# Substitutions in a minibinder against the ribonuclease P protein

The target was the protein component of gammaproteobacterial ribonuclease P, the enzyme that trims the 5′ leader from precursor tRNA. Its modelled binding site spanned a helix with exposed phenylalanines, neighbouring strands, and loops rich in basic residues.

Target sequence: MARFTRRARLSKPGDFDTAFERGRRIQERHLTAIVVANALGHPRLGLAIARKSVALATQRNRIKRVIRESFRMHQHELGALDIVILARPGCAHAGAAGLNRSLERLWSRIAALSASSSSA

Starting binder, 63 residues: MSALDELEEAEVEAYIELLSGVYHFLDATGDPELAKEVGRRGMAALREAFREARERIERAEAQ

Co-folded model of the target and the binder:
């Protein structure tokens, strides 16, 4: 059990700047992903679960936990991408099942994007 | 010590709120050029504000 790649998180303000400037937006129910290529050979995850979108801290923490766990389970499929997940209005009302459905659709579309760009 | 760590966490959180607002604004208006300009201006303002806040903490800790 090795976890050295586990801490794949976006933590620098510049990373969010880059996602804003160059990212491709993929929108699903409850969540939006902003995706930008990186040079790291593995995916990284940034969480932008704003207080304006999800007012209660316990709900933000719940939503963040669901997203992190889903990312951990799917990260091998995602390629060398920086991925920022934003909460859409109404996200706080989504239960874990609804969030996981949205996340699985997001990861699938992100993985397809990676596979498409590698075709020459 | 932990003052700079707390500031860095606040900086990331401020960027999170700005990004969220910019993309919600884009969703509501359908105006990507205006959304980009708003985001660009907001990011620049946050960078400058946090740069100054960091300098103030560093001066205080050097005493």
């Amino acid at each position: 059990m090795a976890r050295f790649t586990r801490r794949a998180r976006l933590s620098k303000p510049g990373d969010f700047d880059t996602a804003f400037e160059r990212g491709r937006r993929i929108q699903e129910r409850h969540l939006t992903a902003i995706v930008v290529a990186n040079a790291l050979g593995h995916p990284r995850l940034g969480l932008a679960i704003a207080r304006k979108s999800v007012a209660l801290a316990t709900q933000r923490n719940r939503i963040k936990r669901v997203i992190r766990e889903s990312f951990r389970m799917h990260q091998h499929e995602l390629g060398a991408l920086d991925i920022v997940i934003l909460a859409r209005p109404g996200c706080a009302h989504a239960g874990a099942a609804g969030l996981n459905r949205s996340l699985e659709r997001l990861w699938s579309r992100i993985a397809a994007l990676s596979a498409s760009s590698s075709s020459a | 010590m932990s003052a700079l760590d707390e500031l860095e966490e606040a900086e990331v959180e401020a960027y999170i709120e700005l990004l969220s607002g910019v993309y919600h604004f884009l969703d509501a208006t359908g105006d990507p050029e205006l959304a980009k300009e708003v985001g660009r201006r907001g990011m620049a303002a946050l960078r400058e504000a946090f740069r100054e806040a960091r300098e103030r903490i560093e001066r205080a800790e050097a005493q």

All structures and binding effects described here came from computational prediction, not from experiments. Each round made one substitution in the parent, meaning the best design up to that point.

1. Y23Q replaced a tyrosine in binder helix 1 that lay against target F20, R25, I34 and L86. Predicted binding was greatly improved, and the variant became the parent. The glutamine hydrogen-bonded to target R25, Q27 and T32 and touched L86 and R88, while binder E8 gained a salt bridge to target K12. A smaller amide probably suited these polar strand residues better than the ring had.

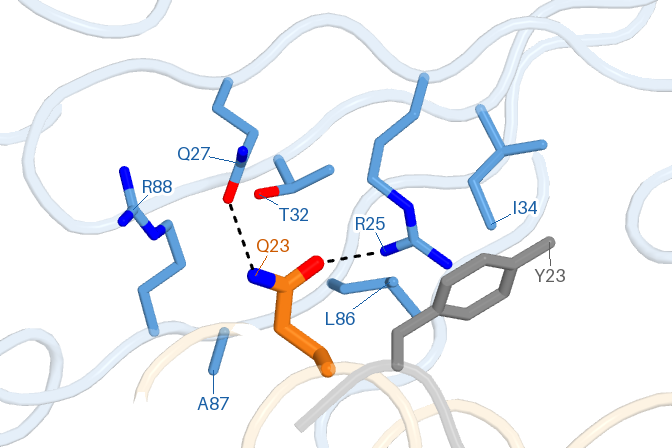
Y23Q, with the old side chain in gray, the new one in orange, and target residues including R25, Q27 and T32 in blue. These views use one predicted model apiece and draw its polar contacts as dashes; the text follows the consensus of the predictions, so the two can differ.

2. E8L changed the helix 1 glutamate that paired with target K12 and rested on P13. The calculation disfavored it, and the parent was kept. Leucine still reached P13 but could not form the salt bridge, suggesting that nonpolar contact alone was not enough here.

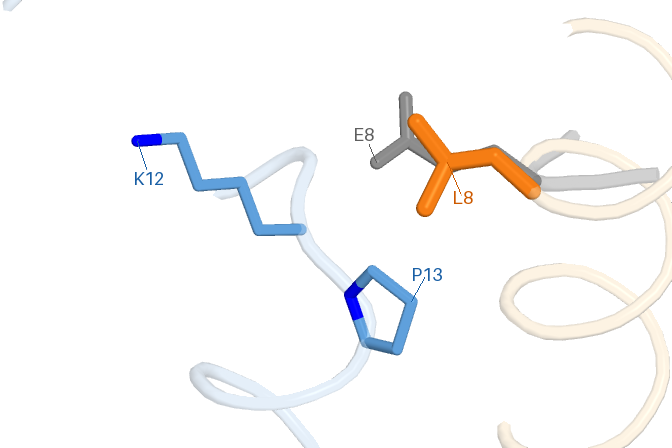
E8L beside target K12 and P13.

3. M43F exchanged a helix 2 methionine that contacted target D17 and F20. The modelled interaction got stronger, and F43 was carried forward. Phenylalanine met the same two residues, although binder Y15 lost contact with target F16. The rigid ring may have fitted against F20 more snugly than the flexible methionine.

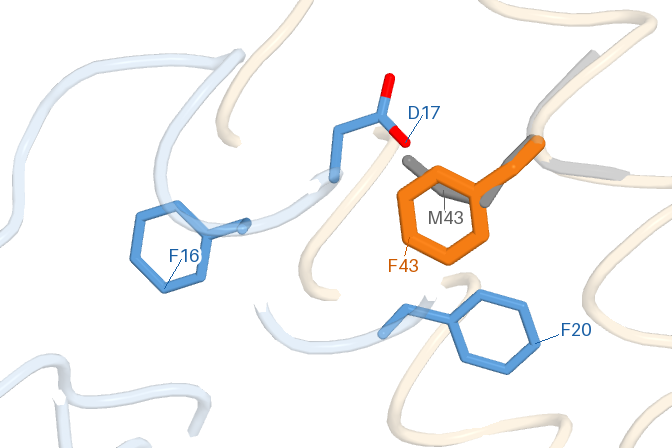
M43F with target F16, D17 and F20.

4. Y15R put arginine in place of a helix 1 tyrosine that leaned on target P13. It was predicted to be deleterious and was dropped. Arginine touched target P13 and F16 and formed a salt bridge with D17, so the added contacts did not explain the result.

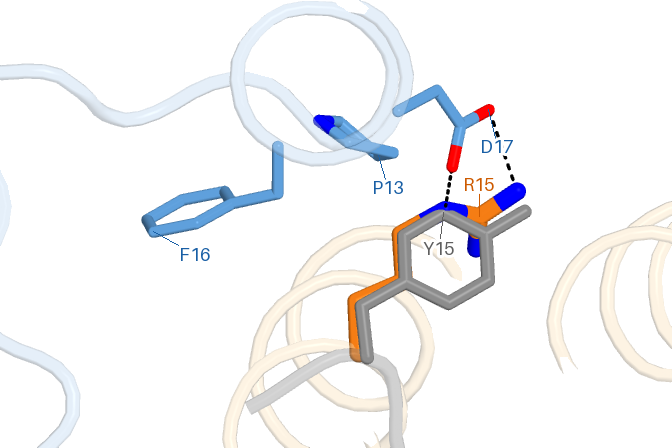
Y15R near target P13, F16 and D17.

5. S20T added a methyl group to a helix 1 serine that hydrogen-bonded to target S53. Predicted binding was essentially unchanged, and serine stayed. Threonine lost that bond but contacted target A50 and K52, while binder H24 reached target K52 and P89. The gains and the loss may have cancelled.

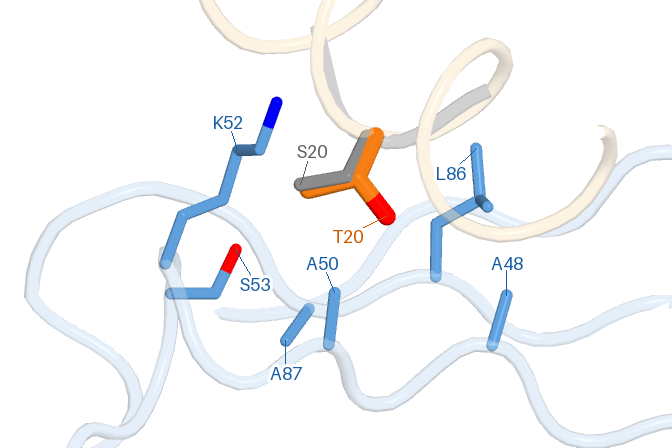
S20T among target residues including A50, K52 and S53.

6. G39L placed leucine at a helix 2 glycine that only grazed target F20. The calculation strongly disfavored it, and it was discarded. The binder could no longer be placed reliably on the target, so no new contacts could be read. One possibility was that the close approach to F20 left no room for a bulky side chain.

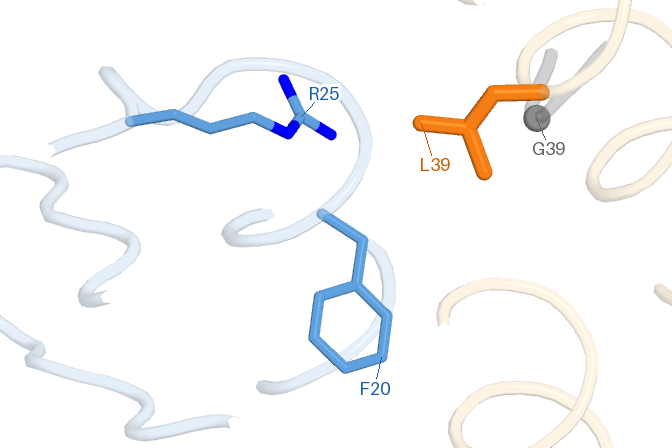
G39L with target F20 and R25.

7. L26S swapped a helix 1 leucine lying along target R25 for serine. The modelled interaction got weaker, and leucine was retained. Serine made no lasting target contact, binder L19 lost target F16, and binder Q23 lost its hydrogen bonds to target R25 and Q27. Leucine probably supplied useful cover for the nonpolar stem of R25.

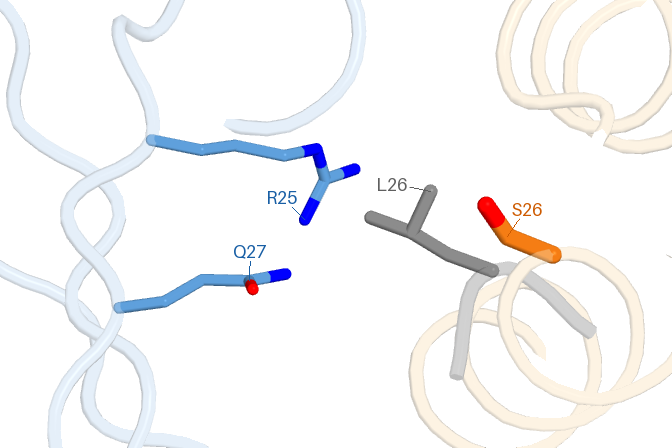
L26S beside target R25 and Q27.

8. D27L replaced a helix 1 aspartate that formed a salt bridge with target R88 and touched P89. It was predicted to be about neutral and was not adopted. Leucine kept only P89. Binder Q23 lost its bonds to target R25 and Q27, but new backbone hydrogen bonds, from binder Q23 to target A87 and binder E17 to target K52, may have compensated.

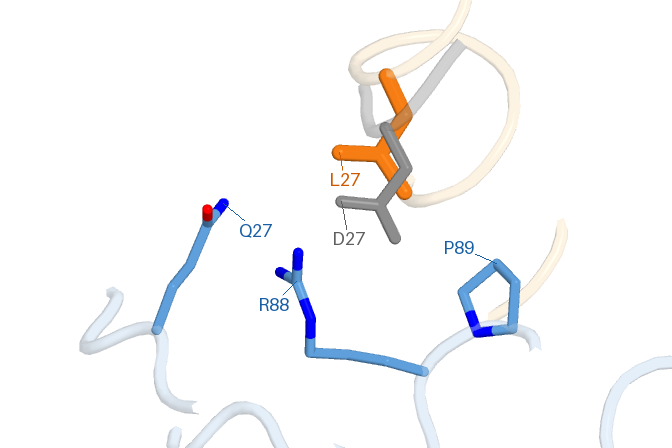
D27L with target Q27, R88 and P89.

9. F43Y added a hydroxyl to the helix 2 ring that sat against target D17 and F20. Predicted binding was sharply reduced, so phenylalanine remained. Tyrosine kept both contacts and hydrogen-bonded to D17, leaving the loss unexplained by contacts alone. Partly burying the hydroxyl may have cost more than the bond returned.

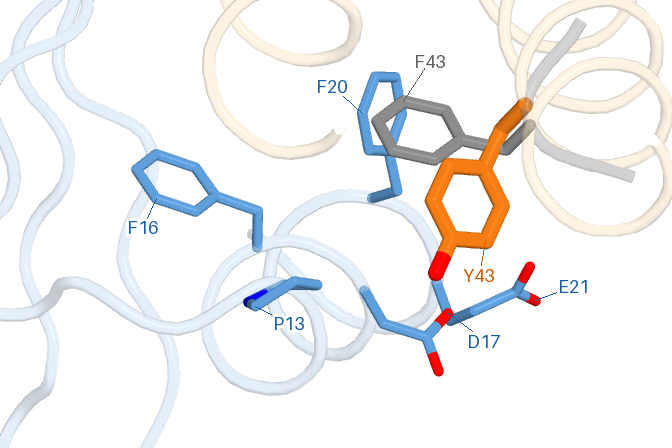
F43Y among target residues including D17, F20 and E21.

10. R47H changed the helix 2 arginine that formed a salt bridge with target D17. The modelled interaction got much weaker, and the parent stood. Histidine had no consistent target contact, and binder D27 lost target P89. Being shorter and mostly uncharged, histidine presumably could not replace the ion pair.

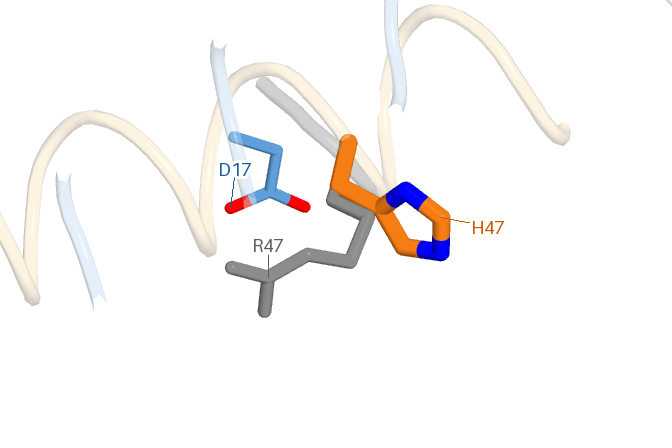
R47H and target D17.

11. E8D shortened the helix 1 glutamate that bridged to target K12 and touched P13. It was predicted to be highly deleterious and was set aside. Aspartate kept P13 but lost the salt bridge, and binder Q23 lost its links to target Q27 and R88. Together with round 2, this suggested that the position needed reach as well as charge.

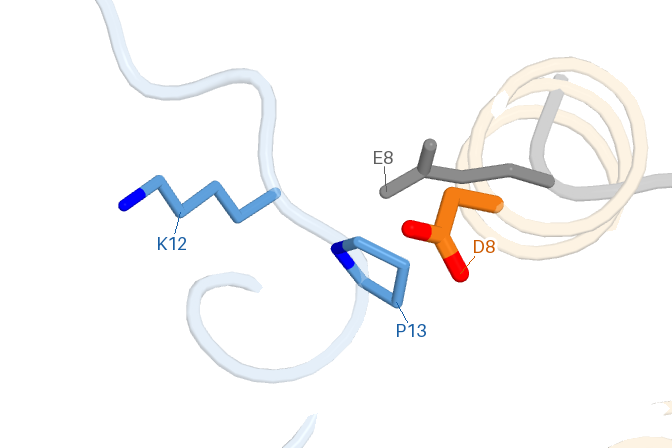
E8D beside target K12 and P13.

12. V12W enlarged a helix 1 valine nestled among target K12, P13 and F16. The calculation heavily disfavored it, and valine stayed. Tryptophan additionally reached target L10 and S11, but binder E8 lost both K12 and P13, and binder Q23 lost its bond to target Q27. The large ring probably crowded out the neighbouring salt bridge.

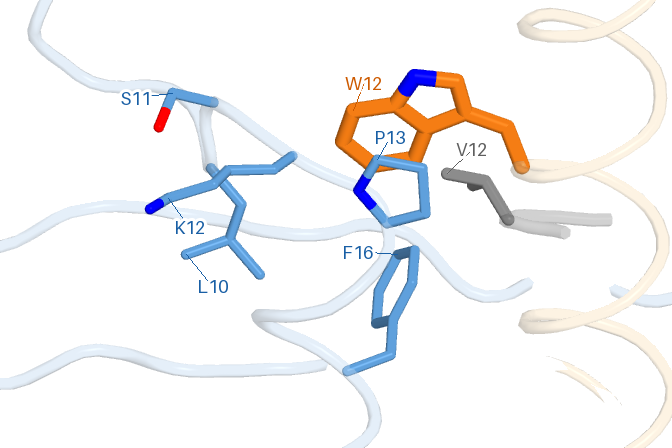
V12W with target L10, S11, K12, P13 and F16.

13. R47P put proline in place of the helix 2 arginine paired with target D17. Predicted binding was greatly reduced, and arginine was kept. Proline did not engage the target, and binder E8 lost contact with target P13. Proline may also have strained the helix, but the missing salt bridge was the likely cause shared with round 10.

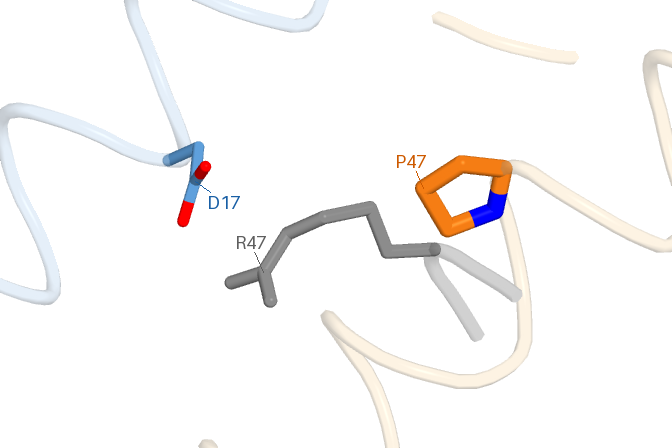
R47P and target D17.

14. E17A trimmed a helix 1 glutamate that touched target A50 and hydrogen-bonded to the backbone of R51. The modelled interaction stayed about as strong, and the parent was retained. Alanine made no persistent target contact, implying that the glutamate's hold on this loop had contributed little overall.

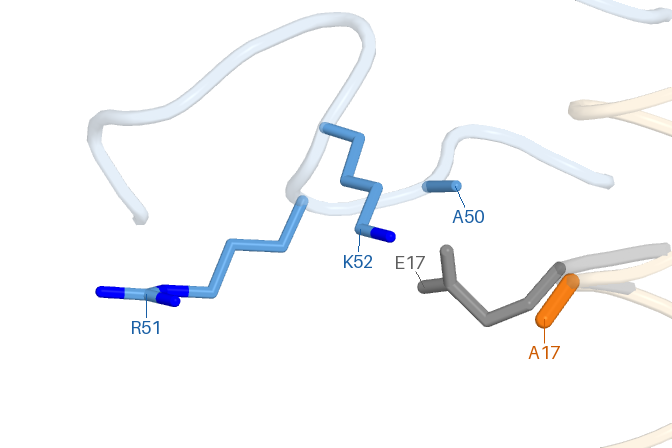
E17A near target A50, R51 and K52.

15. E11Q removed the charge from a helix 1 glutamate resting on target P13. The calculation favored it, and the variant became the parent. Glutamine still touched P13, and binder Y15 regained target F16. That contact had also appeared in disfavored variants, so it was a weak explanation. Less repulsion along this acidic stretch of the binder may have helped.

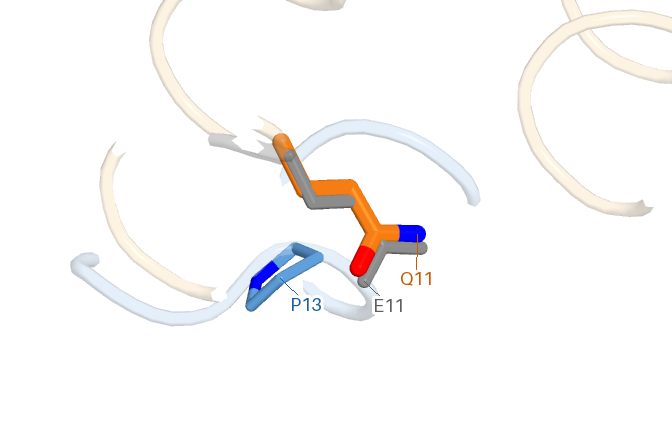
E11Q beside target P13.

16. R40A cut back a helix 2 arginine that only brushed target F20. It was predicted to be roughly neutral and was not carried forward. Alanine's contact with F20 was similarly marginal, suggesting that the long side chain had added little to the interface.

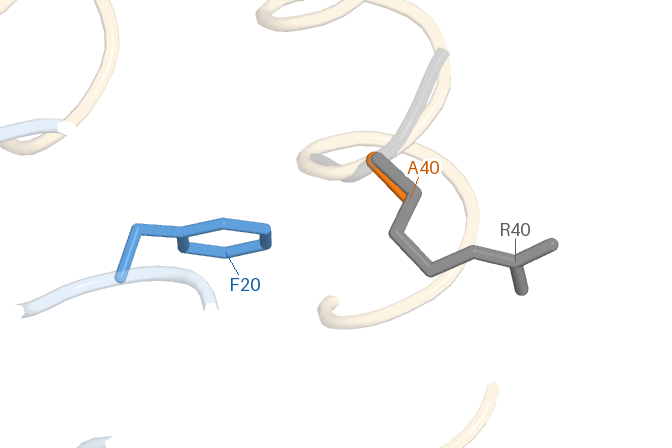
R40A with target F20.

17. G42L introduced leucine at a helix 2 glycine with no regular target contact. Predicted binding was about unchanged, and the parent stood. Leucine also stayed clear of the target, which probably explained why bulk was tolerated here, unlike at binder position 39.

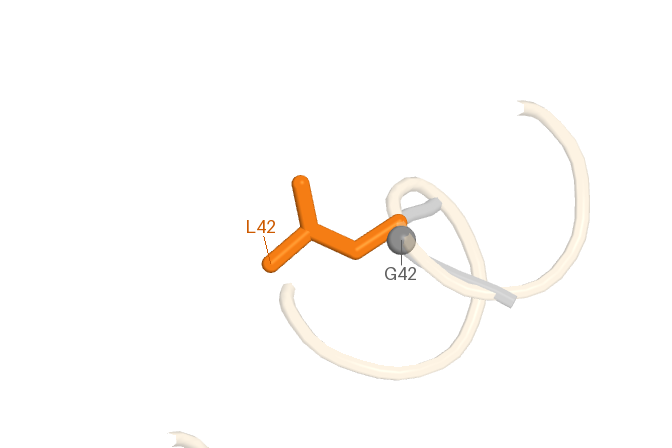
G42L, with no target residue near enough to be drawn.

The best design overall carried Y23Q, M43F and E11Q. Its interface was modelled with confidence, and its predicted binding was greatly improved over the start.

Final binder: MSALDELEEAQVEAYIELLSGVQHFLDATGDPELAKEVGRRGFAALREAFREARERIERAEAQ

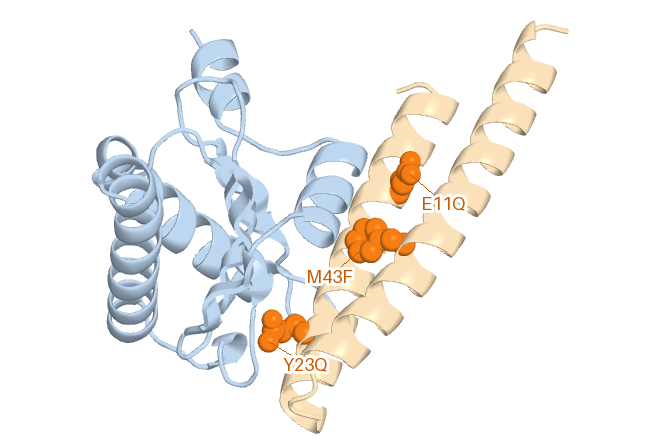
The final complex, with the target in pale blue, the binder in pale orange, and the Y23Q, M43F and E11Q side chains as orange spheres.

The predictions favored a binder whose first helix ran across the site. Against the target's strands, they preferred glutamine to tyrosine at binder position 23, and leucine to serine at 26. Near target K12, P13 and F16, they favored a long acidic side chain at binder position 8, a neutral amide at 11, a compact nonpolar residue at 12 and tyrosine over arginine at 15. Binder I16 and L19 also covered target F16 but were never varied. On the second helix, the preference was for phenylalanine at 43, against target F20, and arginine at 47, paired with target D17.

The calculations argued against breaking the salt bridges made by binder E8 and R47, adding bulk at 12 or 39, or putting a hydroxyl on the ring at 43. Binder positions 17, 20, 27, 40 and 42 each tolerated the one substitution tried, without predicted gain. Extra contacts alone were a poor guide, since Y15R, F43Y and V12W all added some and all reduced predicted binding.